# Varying a nanobody against a PRC domain containing protein

The surface that this nanobody covered on its target, a PRC domain containing protein, was built mostly from strands and loops. It combined prolines, glycines and exposed backbone with scattered charged side chains.

Target sequence: MNERVNIWEFRDTAGHTAGTDLIGFHVEAIDGPVGRIDKLSEEVGARYLVVDTGPWFLGRRVLLPAYTVIRIEIGEQKVYVDRSKDDIKRGPGLGEDGSNDVTADLRDRYGLYYDPFYGGRIF

Starting nanobody sequence: EVQLVESGGGLVQPGGSLTLSCAASGFTISDYDMAWYRQAPGKKRELVAFIYSDGITDYMDSVKGRFTISRDNAKNSVYLQMNSLRAEDTAVYYCAALRPGSYSFSWGQGTLVTVSS

Predicted structure:
């Protein structure tokens, strides 16, 4: 009834195995590729991908909470997510000045943005 | 100094074909993501096709099946094969290079493609 999705955890159906090296895998949105995984967090309660977008979004990095991942295809070296390119572009900015730090405050901003896609509420 | 020089543009009839070339100098493209952009008069520059350093490609929807991007790392060049050209493909085409992990693009000067009867 009030089941709450934790966007910072992979879905059981995604096929993720802890310790699998996903760095360099391509990320596929519902409407095409959006870059390669640059960083992966396996911290409990803070699992996410950082994607280097390449030409698609002018070399910017974007953060995708782990729950956006619907499927990992090891043989293809691809990760499929359930967001469109536009959804990802409209998300919070990851430091354009070269900062690689994903702080708790930044994760909170991503939570505010992504939770509504999965039934989450911020009160 | 990083340079990208496009060539192969010209006037072509609808349904025709062109191959654009982009020769890179001052760096080796093997570690770079490469792309073709285009800009028609009065419109924003738009991404047409890209090829990651490991060979994965994608295309804008309107050119899928008609355009093919490729790279030849030995010749330090990137190509755009354009088939079944349409009037709406008329634009200046720009080659671009991006090192993974960088915000810094290198751009060519562009090559004009005109599709007209």
């Amino acid at each position: 009834m009030n089941e709450r999705v934790n966007i910072w955890e992979f879905r059981d159906t995604a096929g993720h195995t802890a310790g699998t090296d996903l760095i360099g895998f391509h990320v596929e949105a519902i409407d095409g590729p959006v870059g390669r995984i640059d960083k992966l967090s396996e911290e409990v309660g803070a699992r996410y991908l950082v994607v280097d977008t390449g030409p698609w979004f002018l070399g910017r990095r974007v953060l995708l909470p782990a729950y956006t991942v619907i499927r990992i295809e090891i043989g293809e070296q691809k990760v499929y997510v359930d967001r469109s390119k536009d959804d990802i572009k409209r998300g919070p900015g990851l430091g354009e000045d070269g900062s690689n730090d994903v702080t708790a405050d930044l994760r909170d901003r991503y939570g505010l943005y992504y939770d509504p896609f999965y039934g989450g509420r911020i009160f | 100094e990083v340079q990208l020089v496009e060539s192969g543009g010209g006037l072509v009839q609808p349904g025709g074909s062109l191959t654009l070339s982009c020769a890179a100098s001052g760096f080796t493209i093997s570690d770079y993501d490469m792309a073709w952009y285009r800009q028609a008069p009065g419109k924003k520059r738009e991404l047409v096709a890209f090829i990651y350093s490991d060979g994965i490609t994608d295309y804008m929807d309107s050119v899928k099946g008609r355009f093919t991007i490729s790279r030849d790392n030995a010749k330090n060049s990137v190509y755009l094969q354009m088939n079944s050209l349409r009037a709406e493909d008329t634009a200046v085409y720009y080659c671009a290079a991006l090192r993974p992990g960088s915000y810094s693009f290198s751009w060519g000067q562009g090559t004009l493609v005109t599709v007209s009867s």

All structures were computer models, and the effects on binding were predicted from them rather than measured. Each candidate was compared with the template, the best design up to that point. Numbering ran sequentially along each chain, without an antibody scheme.

## 1. Aspartate 33 to glutamine

In the binder's CDR1, Asp33 formed a salt bridge with target Arg36 and rested against target Pro55. With glutamine in its place, the candidate ranked far worse. No reliable binding pose emerged, but losing the negative charge opposite the arginine was a likely cause.

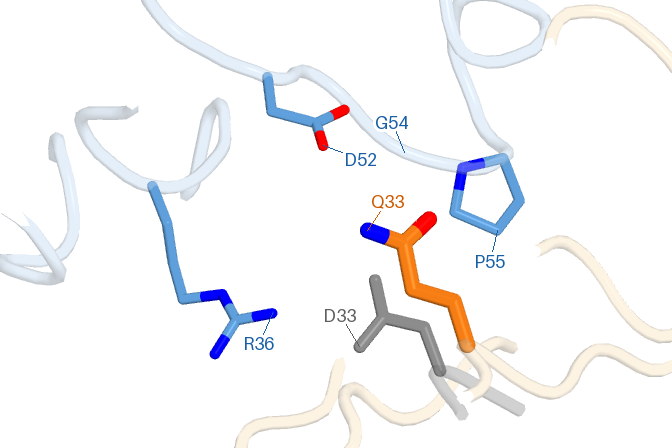
Aspartate 33 (gray, old) to glutamine (orange, new), with target Arg36, Asp52, Gly54 and Pro55 in blue. The close-ups each come from a single predicted structure, whose polar contacts are dashed; the discussion ignores those that don't recur across predictions.

## 2. Isoleucine 56 to glutamine

Binder Ile56, in CDR2, lay against target His26. Its mutation to glutamine ranked worse, and the complex could not be modelled with confidence. A flexible, polar side chain probably covered the histidine ring less well than a branched hydrocarbon.

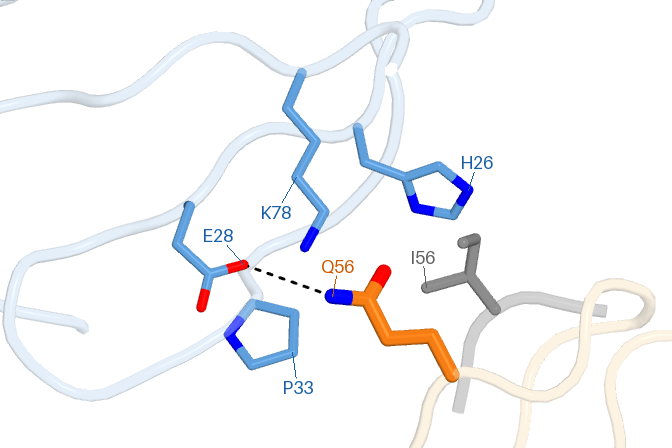
Isoleucine 56 to glutamine, with target His26, Glu28, Pro33 and Lys78.

## 3. Isoleucine 56 to glycine

Changing the same isoleucine to glycine removed the side chain that met target His26. This candidate ranked far worse than the template. Its placement was uncertain, though lost nonpolar contact and a looser CDR2 could both have contributed.

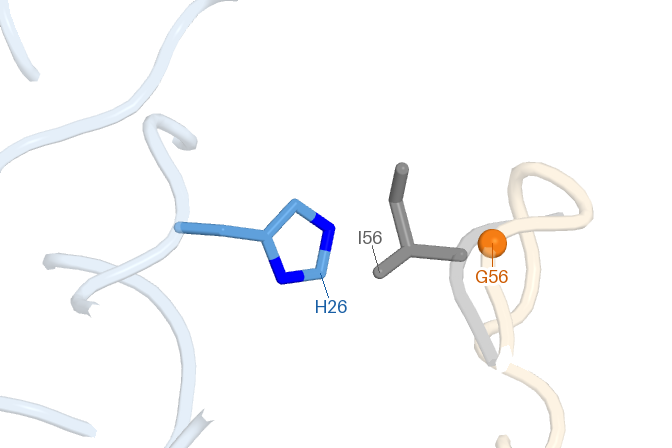
Isoleucine 56 to glycine, overlaid on the template's pose, with target His26.

## 4. Glycine 101 to tyrosine

In CDR3, binder Gly101 hydrogen-bonded through its backbone to target Asp52. Tyrosine here left the ranking about the same and was not kept.

Tyr101 touched target Asp38 and Asp52, while its backbone bonded to target Asp52 and Arg61. Other contacts shifted too: binder Leu47 reached target Pro55, for example, and binder Tyr52 stopped packing against target Gly35. The rearrangement apparently brought no net benefit.

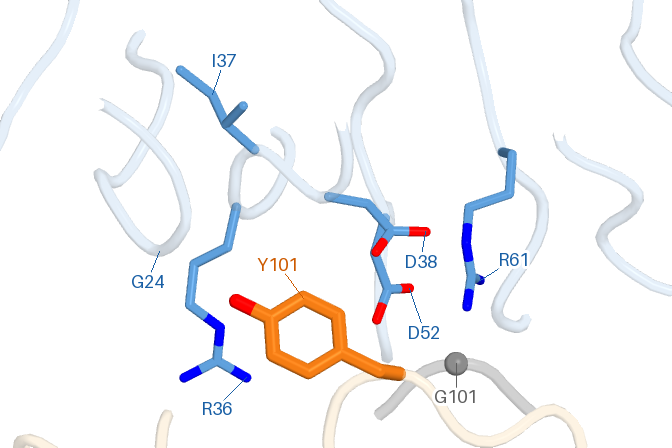
Glycine 101 to tyrosine, with target Arg36, Asp38, Asp52 and Arg61.

## 5. Phenylalanine 50 to tyrosine

Phe50 of the binder's CDR2 sat against target Pro33 and Pro55, and mutation to tyrosine added a hydroxyl to its ring. The candidate ranked better and became the template.

Tyr50 contacted target Pro55 and Trp56 and made hydrogen bonds to the target's Lys85 and Pro33 backbone. The gain probably came from reaching these polar partners while keeping an aromatic ring against proline.

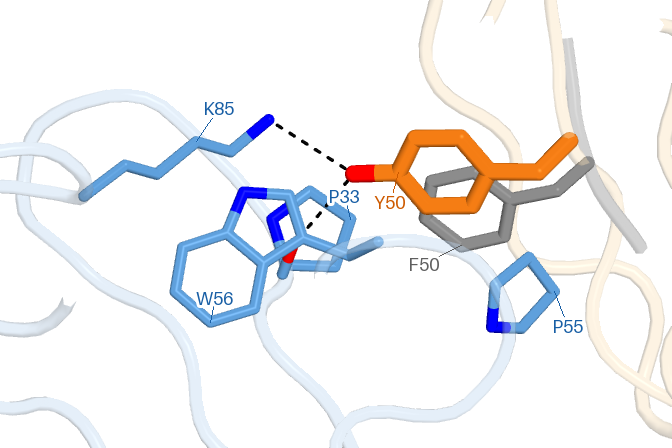
Phenylalanine 50 to tyrosine, with target Pro33, Pro55, Trp56 and Lys85.

## 6. Tyrosine 103 to lysine

In the new template, CDR3 residue Tyr103 spread across target Gly59 to Arg61 and Glu96 to Gly98, hydrogen-bonding to the backbone of target Gly95 and Gly98. Lysine in its place ranked better and was carried forward.

Lys103 touched only target Gly59, so the contacts did not explain the improvement. Its positive charge may have suited the acidic target residues Glu96 and Asp97 at a distance.

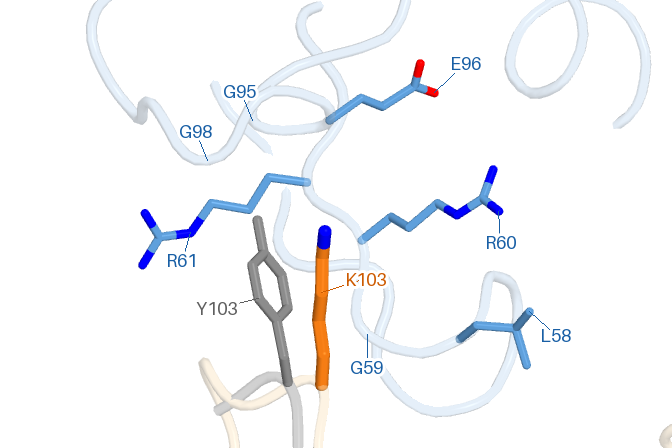
Tyrosine 103 to lysine, with target Gly59, Arg60, Arg61 and Glu96.

## 7. Aspartate 33 to asparagine

Binder Asp33, still paired with target Arg36 and touching target Pro55, was changed to asparagine. The result ranked far worse and yielded no dependable pose. Because asparagine is nearly the same size as aspartate but neutral, the comparison pointed to charge as the missing property.

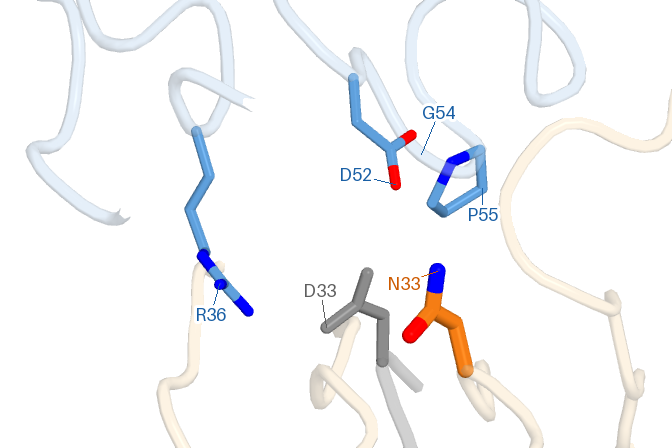
Aspartate 33 to asparagine, with target Arg36, Asp52, Gly54 and Pro55.

## 8. Aspartate 54 to asparagine

In CDR2, binder Asp54 touched target His26 and hydrogen-bonded to it. Asparagine ranked better, joining Tyr50 and Lys103 in the template.

Asn54 stayed against the histidine without the hydrogen bond, and target Arg36 exchanged its contact with binder Tyr52 for one with binder Pro100. Shedding the charge may have helped, since a carboxylate is costly to withdraw from water.

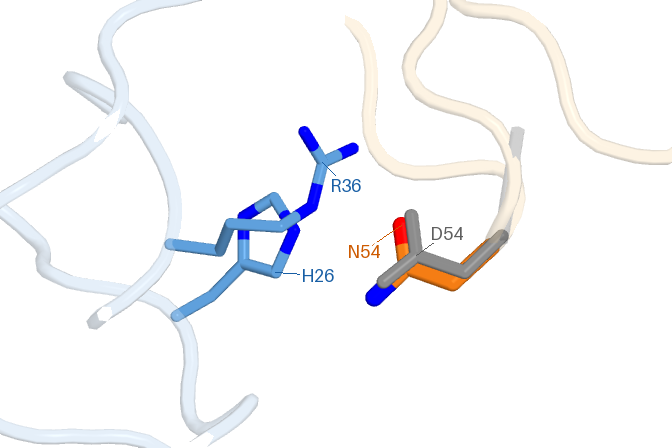
Aspartate 54 to asparagine, with target His26 and Arg36.

## 9. Asparagine 54 to serine

The binder's new Asn54, resting on target His26, was next shortened to serine. The ranking hardly moved, so asparagine stayed. Ser54 both touched the histidine and hydrogen-bonded to it, suggesting that this bond added little.

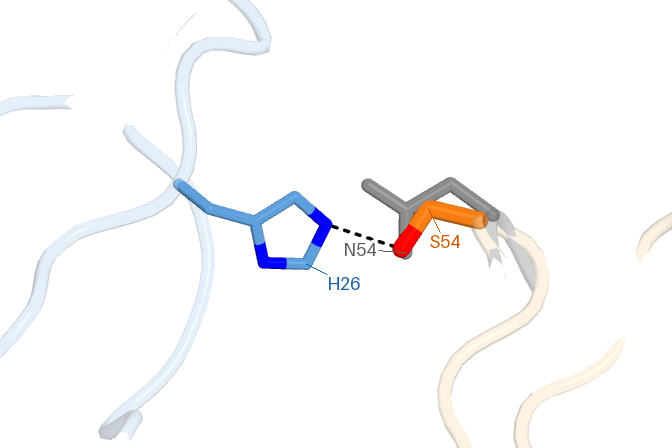
Asparagine 54 to serine, with target His26.

## 10. Asparagine 54 to tyrosine

A bulky tyrosine then replaced binder Asn54 beside target His26. It ranked about level with the template, which was retained.

Tyr54 contacted target His26 and Arg36 and bonded to the backbone of target Gly35, while binder Tyr52 lost touch with the histidine. Since asparagine, serine and tyrosine fared alike, neutrality seemed to matter more here than size.

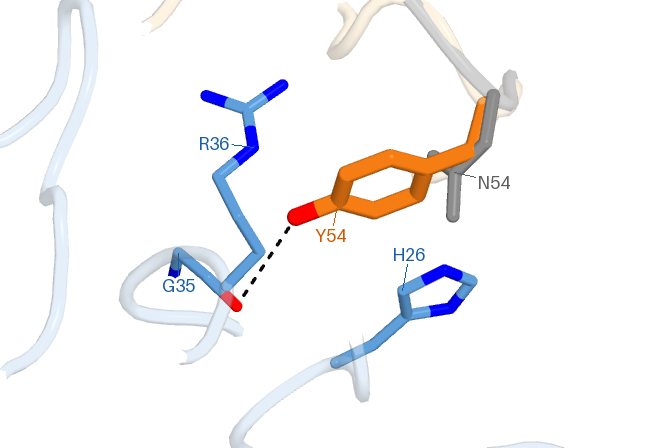
Asparagine 54 to tyrosine, with target His26, Gly35 and Arg36.

## 11. Phenylalanine 105 to tyrosine

Phe105 in the binder's CDR3 leaned on target Pro55 and Leu58. Tyrosine at this position ranked worse.

The new ring only grazed that target loop, and binder Tyr37 lost its hydrogen bond to the backbone of target Pro55. The hydroxyl probably fitted poorly in this nonpolar spot and displaced the ring.

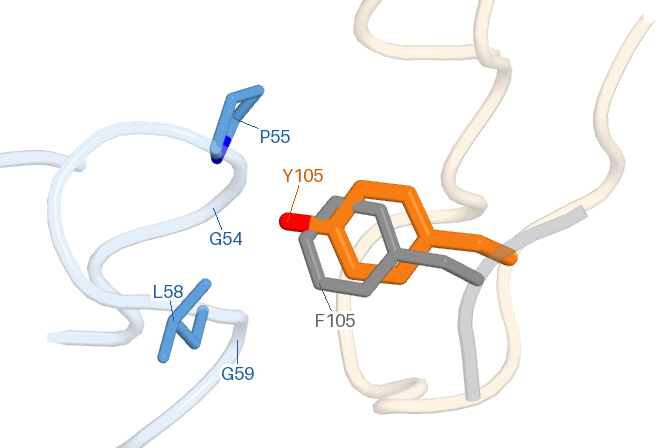
Phenylalanine 105 to tyrosine, with target Gly54, Pro55, Leu58 and Gly59.

## 12. Aspartate 58 to tyrosine

Binder Asp58, in CDR2, touched target Pro33 and formed a salt bridge with target Lys85. When it became tyrosine, the candidate ranked far worse.

Tyr58 lay against target Gly32, Pro33 and Lys85, and binder Tyr52 gained a hydrogen bond to the backbone of target Val34. These contacts apparently could not make up for the lost charge pair.

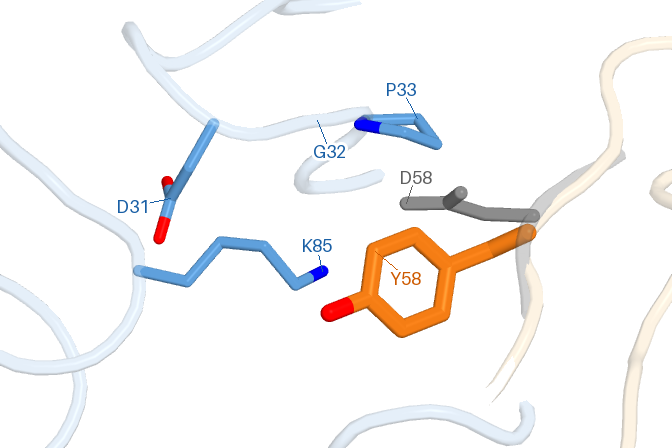
Aspartate 58 to tyrosine, with target Asp31, Gly32, Pro33 and Lys85.

## 13. Serine 53 to tyrosine

Ser53 in the binder's CDR2 made only glancing contact with target Arg36. Its mutation to tyrosine ranked far worse, leaving no trustworthy pose to inspect. The large ring may have crowded the interface or distorted the CDR2 turn.

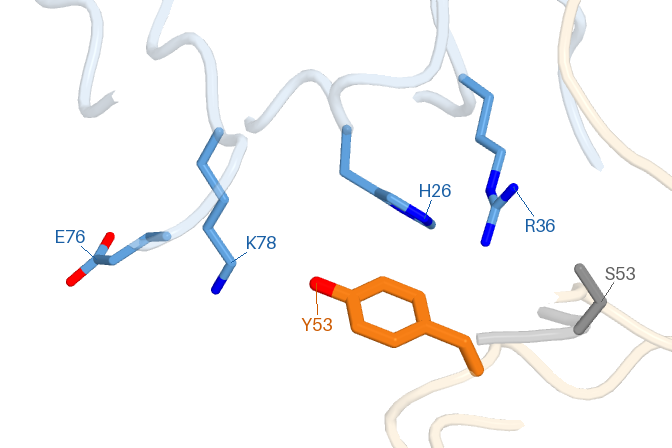
Serine 53 to tyrosine, with target His26, Arg36, Glu76 and Lys78.

## 14. Glycine 101 to leucine

Binder Gly101, whose backbone now bonded to target Asp52 and Arg61, was changed to leucine. The candidate ranked much like the template, and glycine remained.

Leu101 preserved those bonds and added contact with target Asp38 and Asp52. As with tyrosine, the position seemed to work through its backbone, with little help from a side chain.

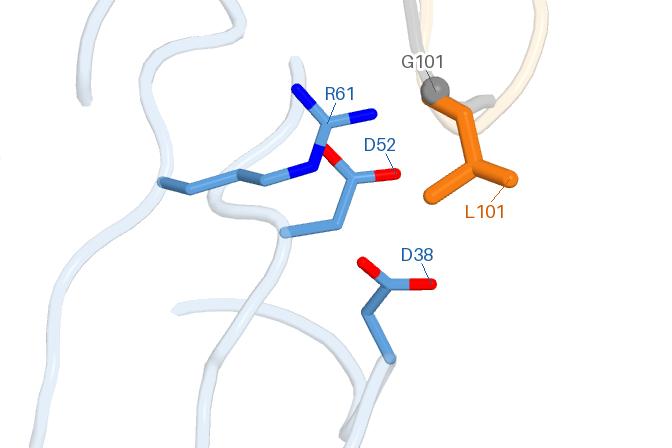
Glycine 101 to leucine, with target Asp38, Asp52 and Arg61.

## 15. Tyrosine 52 to histidine

In CDR2, binder Tyr52 nestled among target His26, Pro33, Gly35 and Pro55 and hydrogen-bonded to the backbone of target Gly35 and Thr53. Histidine here ranked far worse. The pose was unreliable, but a smaller ring probably could neither fill the same space nor reach the same backbone groups.

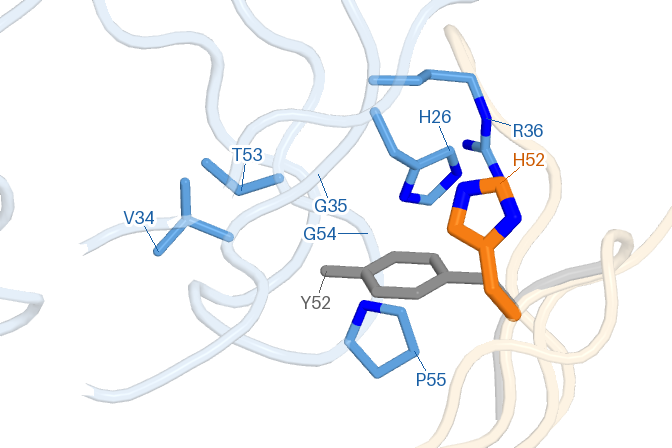
Tyrosine 52 to histidine, overlaid on the template's pose, with target His26, Gly35, Thr53 and Pro55.

## 16. Aspartate 33 to tryptophan

Tryptophan replaced binder Asp33, the partner of target Arg36 and neighbour of target Pro55. This mutation ranked far worse.

Trp33 covered target Arg36, Asp52, Gly54 and Pro55, but the salt bridge was gone, and binder Tyr52 and Leu98 both lost contact with that proline. Missing charge again seemed responsible, perhaps compounded by bulk.

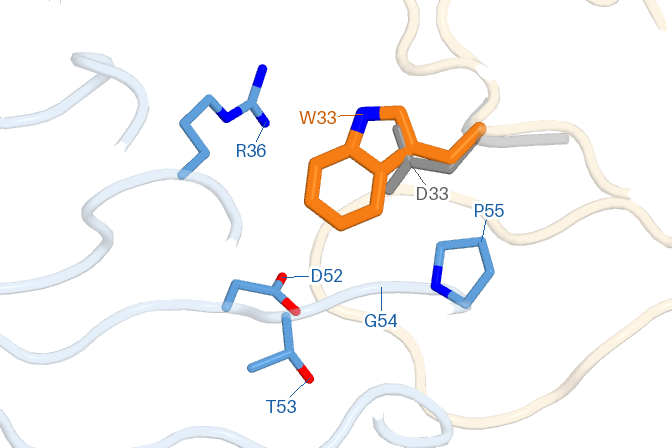
Aspartate 33 to tryptophan, with target Arg36, Asp52, Gly54 and Pro55.

## 17. Tyrosine 52 to glutamine

Binder Tyr52, which spanned target His26 and Pro55 and bonded to the target backbone, was changed to glutamine. The candidate ranked far worse and could not be placed with confidence. Glutamine and histidine can both form hydrogen bonds, so the site probably depended on tyrosine's particular shape and reach.

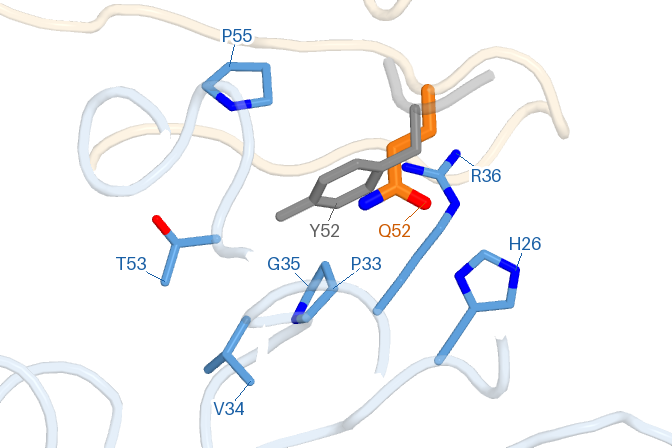
Tyrosine 52 to glutamine, with target His26, Pro33, Gly35, Thr53 and Pro55.

## 18. Proline 100 to tryptophan

Pro100 in the binder's CDR3 rested against target Arg36. With tryptophan there, the design ranked worse.

Trp100 contacted target Gly24, Arg36 and Asp52 and hydrogen-bonded to that aspartate, but binder Leu98 lost contact with target Pro55. Trading a rigid proline for a large ring may have shifted CDR3 unfavorably.

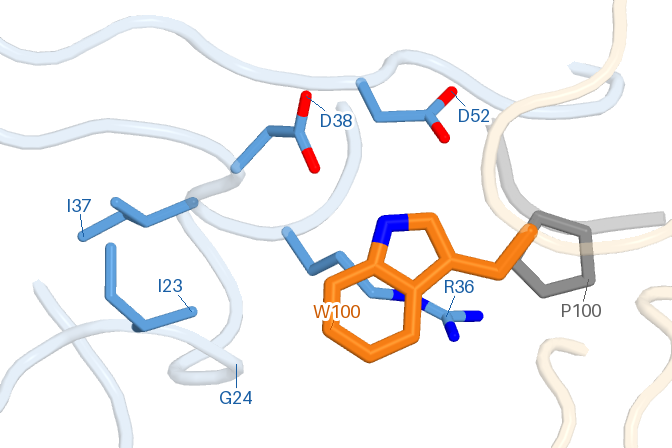
Proline 100 to tryptophan, with target Gly24, Arg36, Asp38 and Asp52.

## The final design and what the target favored

The best design carried phenylalanine 50 to tyrosine, tyrosine 103 to lysine and aspartate 54 to asparagine. It ranked far better than the start, and its interface was predicted with confidence.

Final sequence: EVQLVESGGGLVQPGGSLTLSCAASGFTISDYDMAWYRQAPGKKRELVAYIYSNGITDYMDSVKGRFTISRDNAKNSVYLQMNSLRAEDTAVYYCAALRPGSKSFSWGQGTLVTVSS

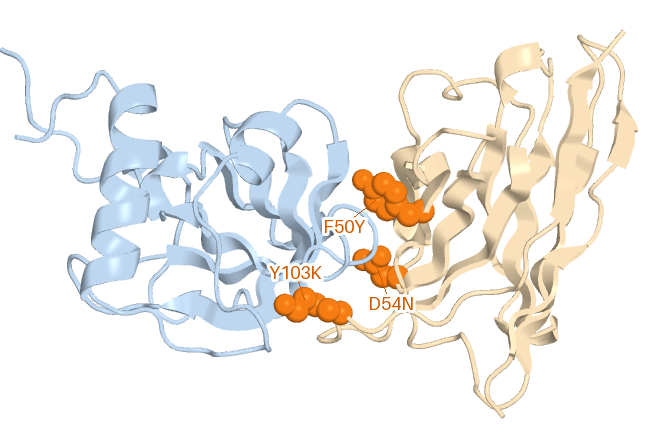
The final complex, with the target pale blue, the binder pale orange and side chains that differ from the start as orange spheres.

The predictions favored a binder that surrounded target Pro55 and paired with the nearby positive charges. That meant aspartates at binder positions 33 and 58, facing target Arg36 and Lys85, and tyrosines at 50 and 52, combining ring contact with hydrogen bonds to the target backbone. Nonpolar side chains were preferred at binder Ile56, against target His26, and binder Phe105, against target Pro55 and Leu58.

Elsewhere on the binder, position 54 favored neutral residues of varied size, 103 favored lysine over tyrosine, and 101 accepted glycine, leucine or tyrosine. The predictions argued against removing either salt bridge, replacing Tyr52, stripping the side chain from 56, adding polarity at 56 or 105, and placing large aromatic rings at 53 or 100.